Scientist: The target is a bacterial nucleotidyltransferase domain-containing protein: MIDKKDILKIKEQIASQFPAQKIILFGSQATGKADNRSDVDLLVISPIKGKRRNLMVEMNRALDSLNYAFDIVILTLEEFEVDRVIPGTIARYASQEGRVIYECP

The starting binder is a nanobody: EVQLVESGGGLVQAGGSLRLFCAASGFTFSDYVMSWLRQAPGKRREWVALIRPGGGTEYADSVKDRFTISRDNAKNTVSLQMNSLKPEDTAIYFCARLVPYKGHRGLLQNSYWGQGTQVTVSS

Where do they meet?

Colleague: Every structure and binding outcome here comes from prediction, and none from measurement. Numbering runs sequentially along each chain, without an antibody scheme.

The site centres on the target's loop from V85 to T89. Binder W47, L50 and E58 gather at its P87, while binder L37 meets nearby V82. In CDR3, L108 pairs its backbone with target G88 and I90, and N110 hydrogen-bonds to target D83. Binder Y101 and L107 cover target V73, I90 and Y93, and binder H104 reaches F26, D41 and D71.

Scientist: Claim: L107V with N110S makes a better binder than the start. Agree or disagree?

Colleague: Disagree; predicted binding is about equal, so the start remains the incumbent. Valine keeps target I90 but loses Y93, while serine adds a backbone hydrogen bond to target D83. The loss and gain may cancel.

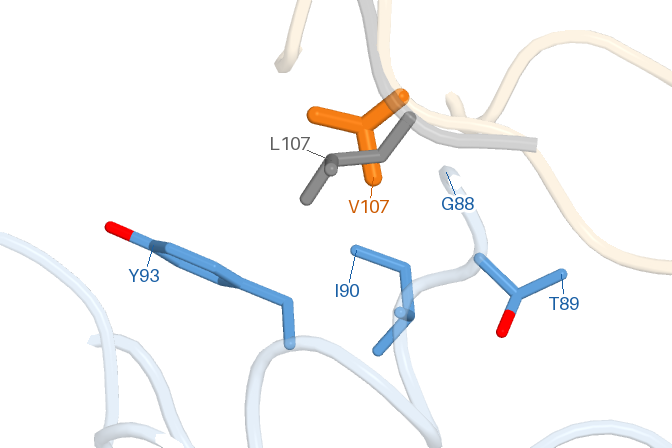
L107V beside target I90 and Y93, with the old side chain gray, the new one orange and target residues blue. Only one of the repeated predictions is pictured each time, with dashes for its possible hydrogen bonds; the discussion ignores those that don't recur across predictions.

Scientist: Is N110T likely to strengthen binding?

Colleague: Yes, the prediction improves, and this becomes the incumbent. Threonine keeps the hydrogen bond to target D83 and adds one through its backbone. Binder L108 and Q109 also gain contact with target T89 and L75 respectively, so a compact hydroxyl side chain may help seat CDR3.

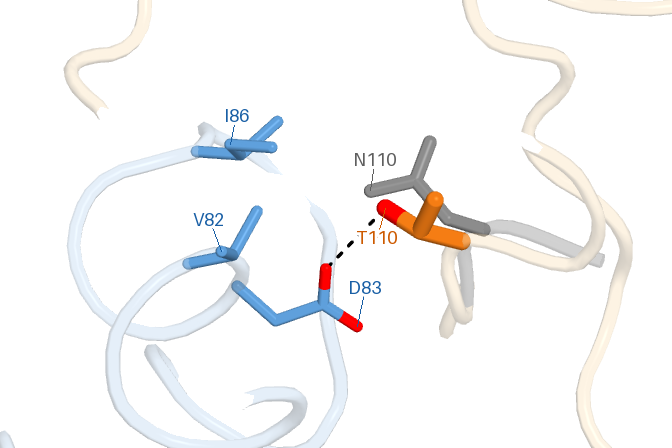
N110T with target V82, D83 and I86.

Scientist: E58D with Q109W: good idea or bad idea?

Colleague: Good idea; predicted affinity rises, and both edits carry forward. In CDR2, aspartate meets target P87 as glutamate does. Glutamine at 109 rests only against target L75, whereas tryptophan spans R52, L75 and E79. Its broad ring plausibly helps, though this design doesn't separate the edits.

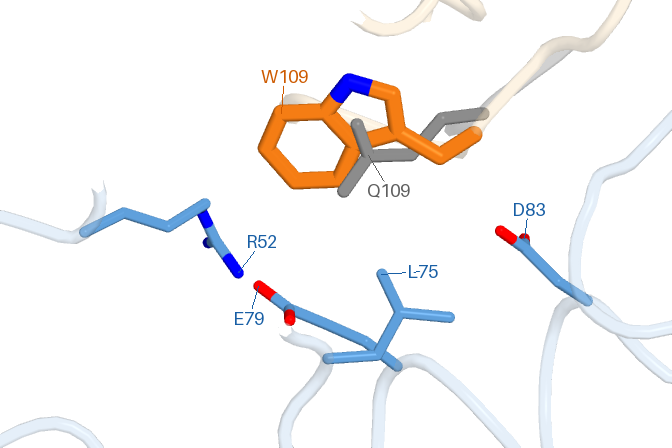
Q109W with target R52, L75, E79 and D83.

Scientist: Claim: the W109H design and the incumbent bind about equally. True or false?

Colleague: False; it is predicted to bind worse, so tryptophan stays. Histidine gives up target R52, L75 and E79 and only grazes D83. A smaller, more polar ring apparently cannot cover that patch.

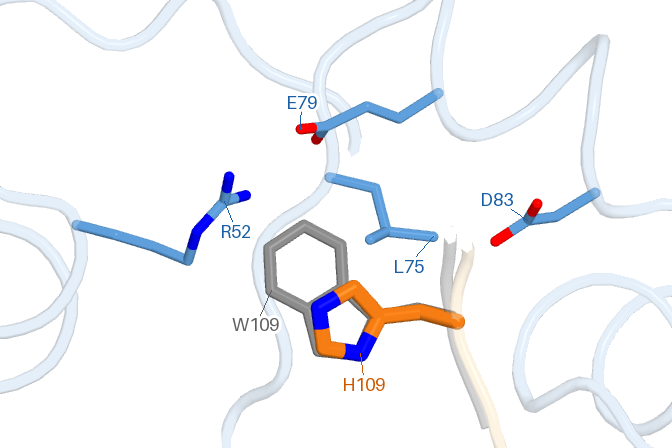
W109H with target R52, L75, E79 and D83.

Scientist: Can you tell me whether L108F improves affinity?

Colleague: No, predicted affinity drops sharply, and leucine stays. Phenylalanine preserves the backbone bonds to target G88 and I90 and lies against G88 as well as T89. However, binder H104 loses its hold on target D71 and V73, suggesting that this ring disturbs another part of CDR3.

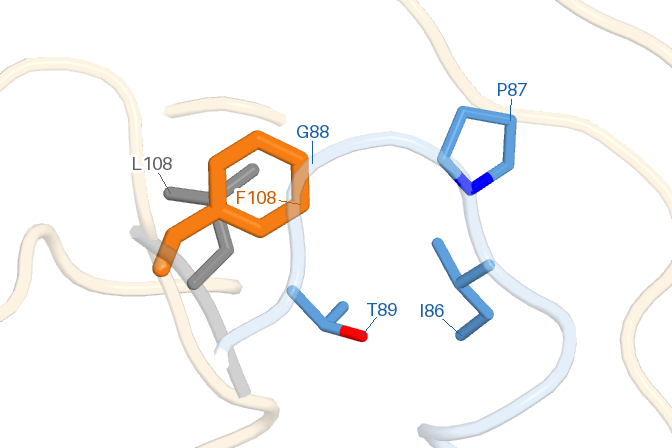
L108F with target I86, P87, G88 and T89.

Scientist: Claim: H104W gives a better binder than the incumbent. Agree or disagree?

Colleague: Disagree; modelled binding is worse, and histidine stays. Both rings hydrogen-bond to target D71, but histidine nestles among F26, D71, V73 and I90, while tryptophan leans on D41 instead. The larger ring seems to fit less well in this version of the loop.

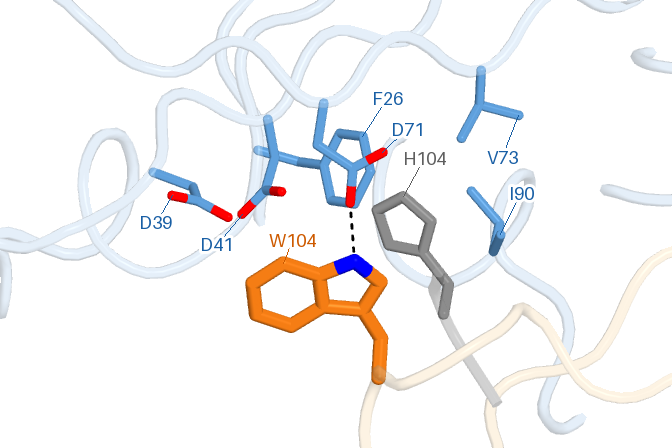
H104W with target F26, D41, D71, V73 and I90.

Scientist: Is L108V likely to strengthen binding?

Colleague: No, it is predicted to weaken it, and the incumbent stands. Valine retains the backbone bonds to target G88 and I90 and the contact with T89, so the contacts don't explain the drop.

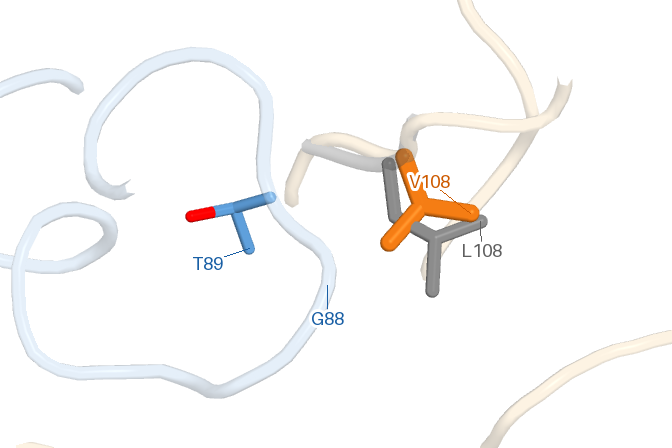
L108V with target G88 and T89.

Scientist: L50V with Y101I: good idea or bad idea?

Colleague: Bad idea; computed binding drops, and neither edit is kept. Position 50 in CDR2 only skims the target either way. Isoleucine keeps target V73 and I90 but loses tyrosine's contact with target R52 and its hydrogen bond to the I74 backbone. Binder H104 also loses V73, and binder L108 loses T89. Either edit could be responsible.

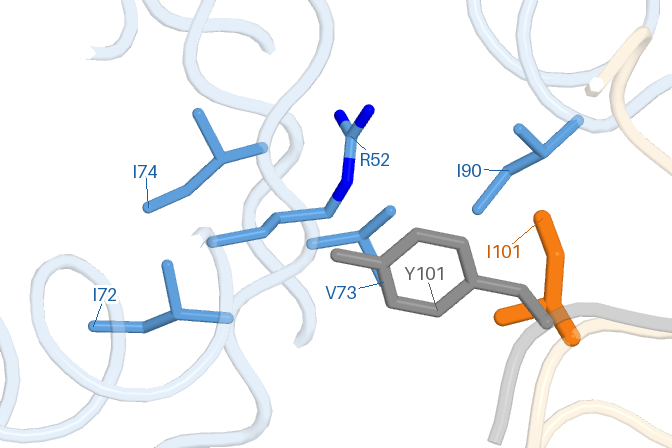
Y101I with target R52, V73, I74 and I90.

Scientist: Claim: Y101V with L108Y binds about as well as the incumbent. True or false?

Colleague: False; it is predicted to bind better and becomes the incumbent. V101 keeps target V73 and I90 while giving up R52 and I74, and binder H104 loses V73. But Y108 preserves the backbone pairing, lies along target P87, G88 and T89, and adds a hydrogen bond to the P87 backbone. That fuller grip on the loop may outweigh the losses, though the edits arrive together.

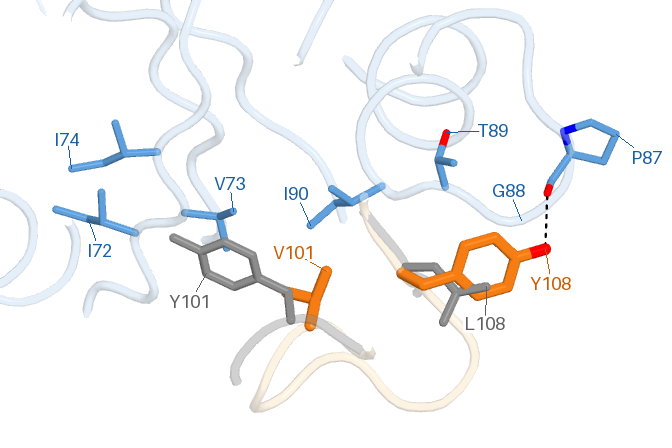
L108Y and Y101V with target V73, I74, P87, G88, T89 and I90.

Scientist: Does G106P with Y108F improve affinity?

Colleague: No, predicted affinity falls steeply, and both are dropped. Proline loses glycine's light touch on target G88. Phenylalanine lacks the bond to target P87, loses the backbone pairing, and sits against T89, I90 and Y93. The whole binder shifts, breaking the salt bridge from its R45 to target E78. Proline's rigid backbone, the missing hydroxyl or both could unseat CDR3.

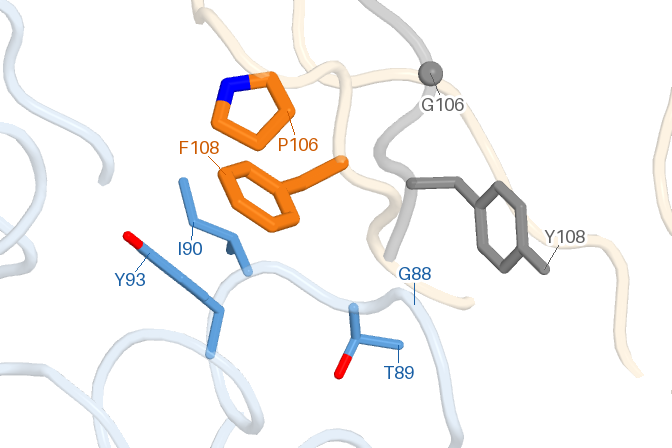
Y108F and G106P with target G88, T89, I90 and Y93, the old binder overlaid on the new pose.

Scientist: Claim: G103Q with T110Y beats the incumbent. Agree or disagree?

Colleague: Disagree; it is modelled to bind far worse, so the incumbent holds. Position 103 only brushes target D71 either way. Tyrosine at 110 reaches target L75 and E79 but sacrifices the side-chain bond to D83. Despite some new contacts elsewhere, binder L37, D58 and V101 lose target V82, P87 and V73 respectively. Bulk at 110 may be prying the interface out of place.

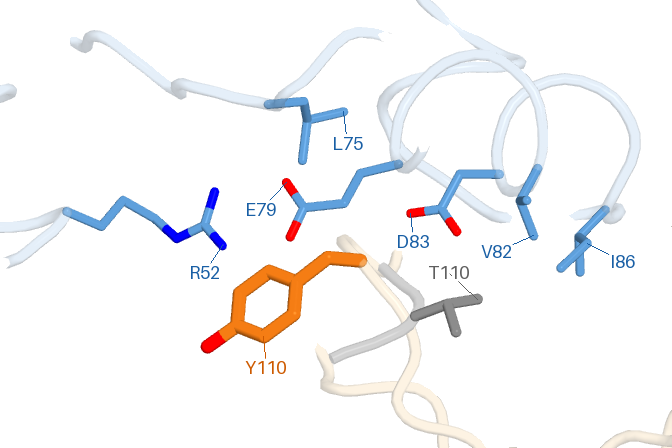
T110Y with target L75, E79, V82 and D83.

Scientist: Is L107G with Y108L likely to strengthen binding?

Colleague: No, it is expected to weaken it, and neither is kept. Glycine has no side chain to cover target I90 and Y93. Leucine at 108 keeps the backbone pairing but lets go of target P87, and binder H104 loses its bond to D71. Both edits plausibly cost something.

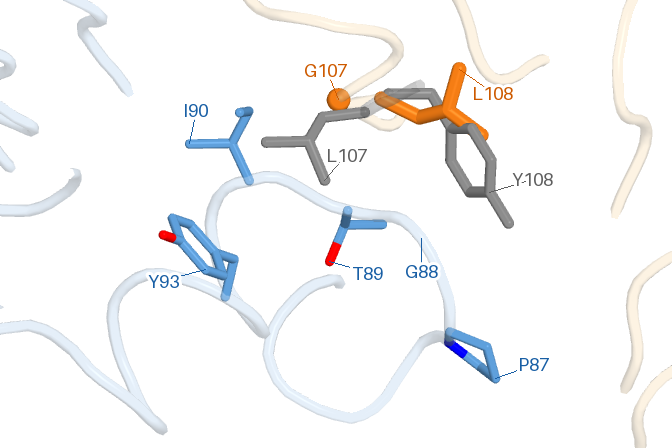
Y108L and L107G with target P87, G88, I90 and Y93.

Scientist: L50T with L98W: good idea or bad idea?

Colleague: Bad idea; predicted binding drops heavily, and both leucines stay. Each has only a faint hold on the target. Threonine loses even that, while tryptophan in CDR3 presses against target I86 and G88. Meanwhile binder W47 loses V85, binder D58 loses P87, and binder Y108 loses its bond to P87. The added bulk may crowd out existing contacts around this loop.

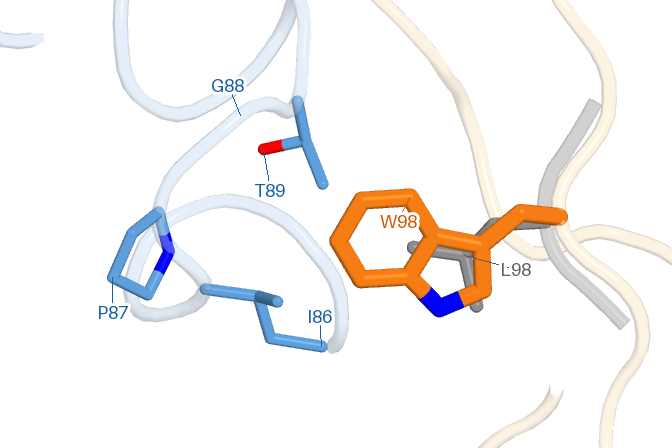
L98W with target I86, P87, G88 and T89.

Scientist: Claim: H104W with Y108T binds about as well as the incumbent. True or false?

Colleague: True, the predictions are about equal, and the incumbent stays. W104 keeps the bond to target D71 and contacts with F26, D41 and I90, adding G27 and Y93. T108 loses tyrosine's spread over the loop but keeps the backbone pairing, and bonds to the backbone of target G88 in place of P87. Since H104W alone fares worse in an earlier incumbent, its fit seems to depend on its neighbours.

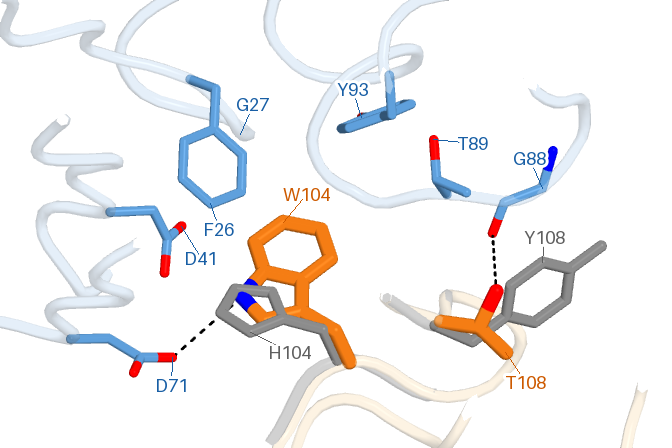
H104W and Y108T with target F26, G27, D41, D71, G88 and Y93.

Scientist: Can you tell me whether G106Q improves affinity?

Colleague: No, computed affinity is steady, and glycine stays. Either residue only grazes target G88. Binder L107 gains target T89 while binder H104 loses I90, which looks like an even trade.

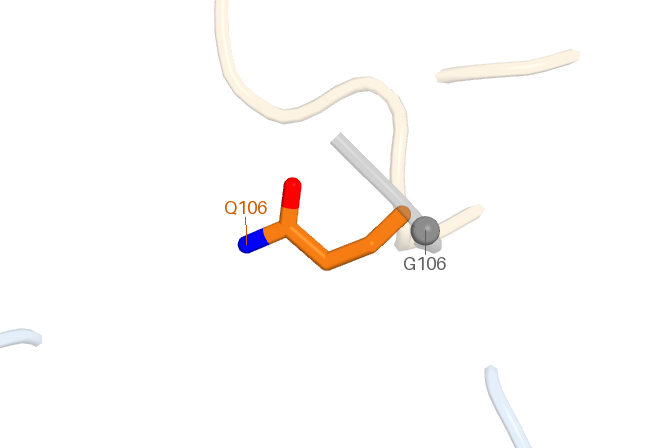
G106Q, with no target residue near enough to be drawn.

Scientist: Claim: D58Y with W109Q is a better binder than the incumbent. Agree or disagree?

Colleague: Disagree; predicted binding is far worse, and both are discarded. Tyrosine at 58 loses target P87, and glutamine replaces tryptophan's coverage of target R52, L75 and E79 with glancing contacts. Binder Y108 also loosens from P87 and G88. The result fits the cost of W109H, though D58Y may contribute.

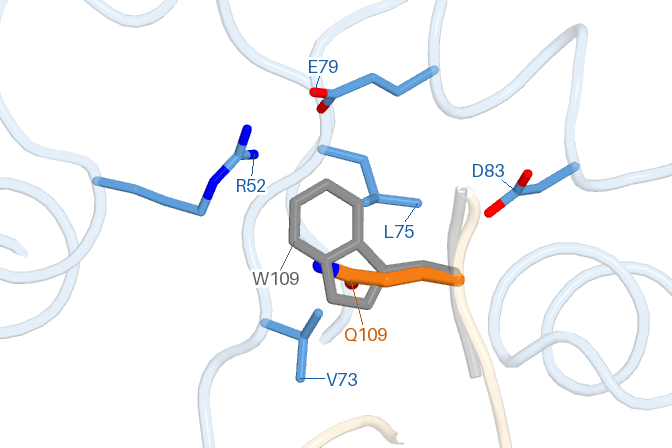
W109Q with target R52, V73, L75, E79 and D83.

Scientist: Is R52K with D58N, both in the binder's CDR2, likely to strengthen binding?

Colleague: No, it is predicted to be neutral, so the incumbent remains. Lysine loses arginine's marginal touch on target P87, and asparagine meets that proline as aspartate does. The negative charge at 58 appears dispensable.

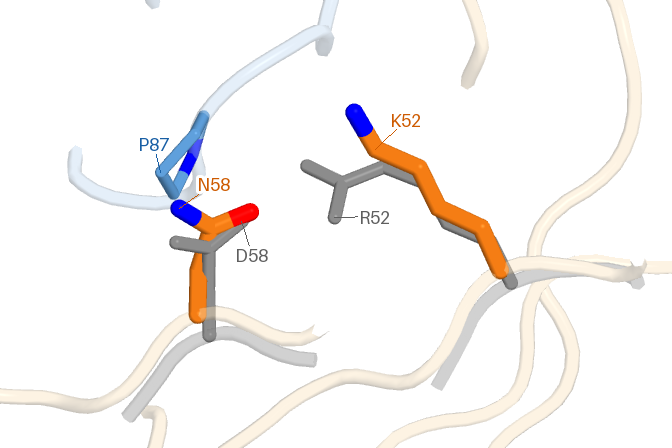
D58N and R52K with target P87.

Scientist: Which design is best overall?

Colleague: The one carrying E58D, Y101V, L108Y, Q109W and N110T: EVQLVESGGGLVQAGGSLRLFCAASGFTFSDYVMSWLRQAPGKRREWVALIRPGGGTDYADSVKDRFTISRDNAKNTVSLQMNSLKPEDTAIYFCARLVPVKGHRGLYWTSYWGQGTQVTVSS

It is predicted to bind far better than the start, and its interface is modelled with confidence.

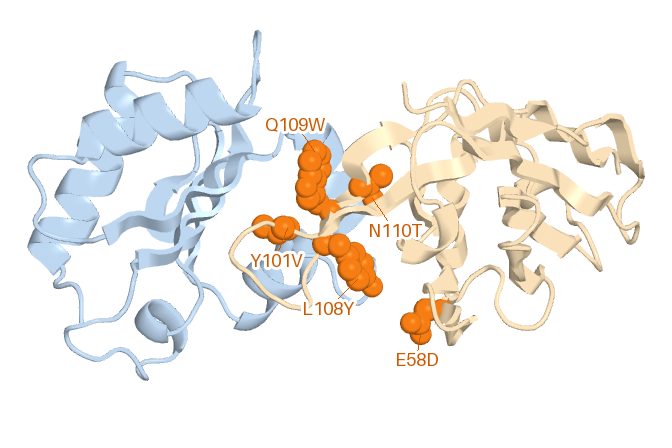
The final complex, with the target pale blue, the binder pale orange and side chains that differ from the start as orange spheres.

Scientist: What does this target want from a binder?

Colleague: The predictions favor a CDR3 that pairs its backbone with target G88 and I90 through position 108. Tyrosine there, alongside V101, adds a bond to the target loop's backbone, and threonine does comparably when combined with W104. They also favor a broad tryptophan at 109 over target R52, L75 and E79, and a compact threonine at 110 bonding to target D83.

Around that core, hydrophobic V101 and L107 cover target V73, I90 and Y93, and a hydrogen-bonding ring at 104 meets target D71. A short polar residue at 58 suits target P87. In the binder's framework, L37 and W47 cover target V82 and V85 to P87, while R44 and R45 form salt bridges with target E81 and E78, though no edit tests these.

The predictions argue against a smaller residue at 109 and against phenylalanine or valine at 108. With less certainty, because they come paired with other edits, they also disfavor proline at 106, glycine at 107, and large aromatics at 58, 98 or 110.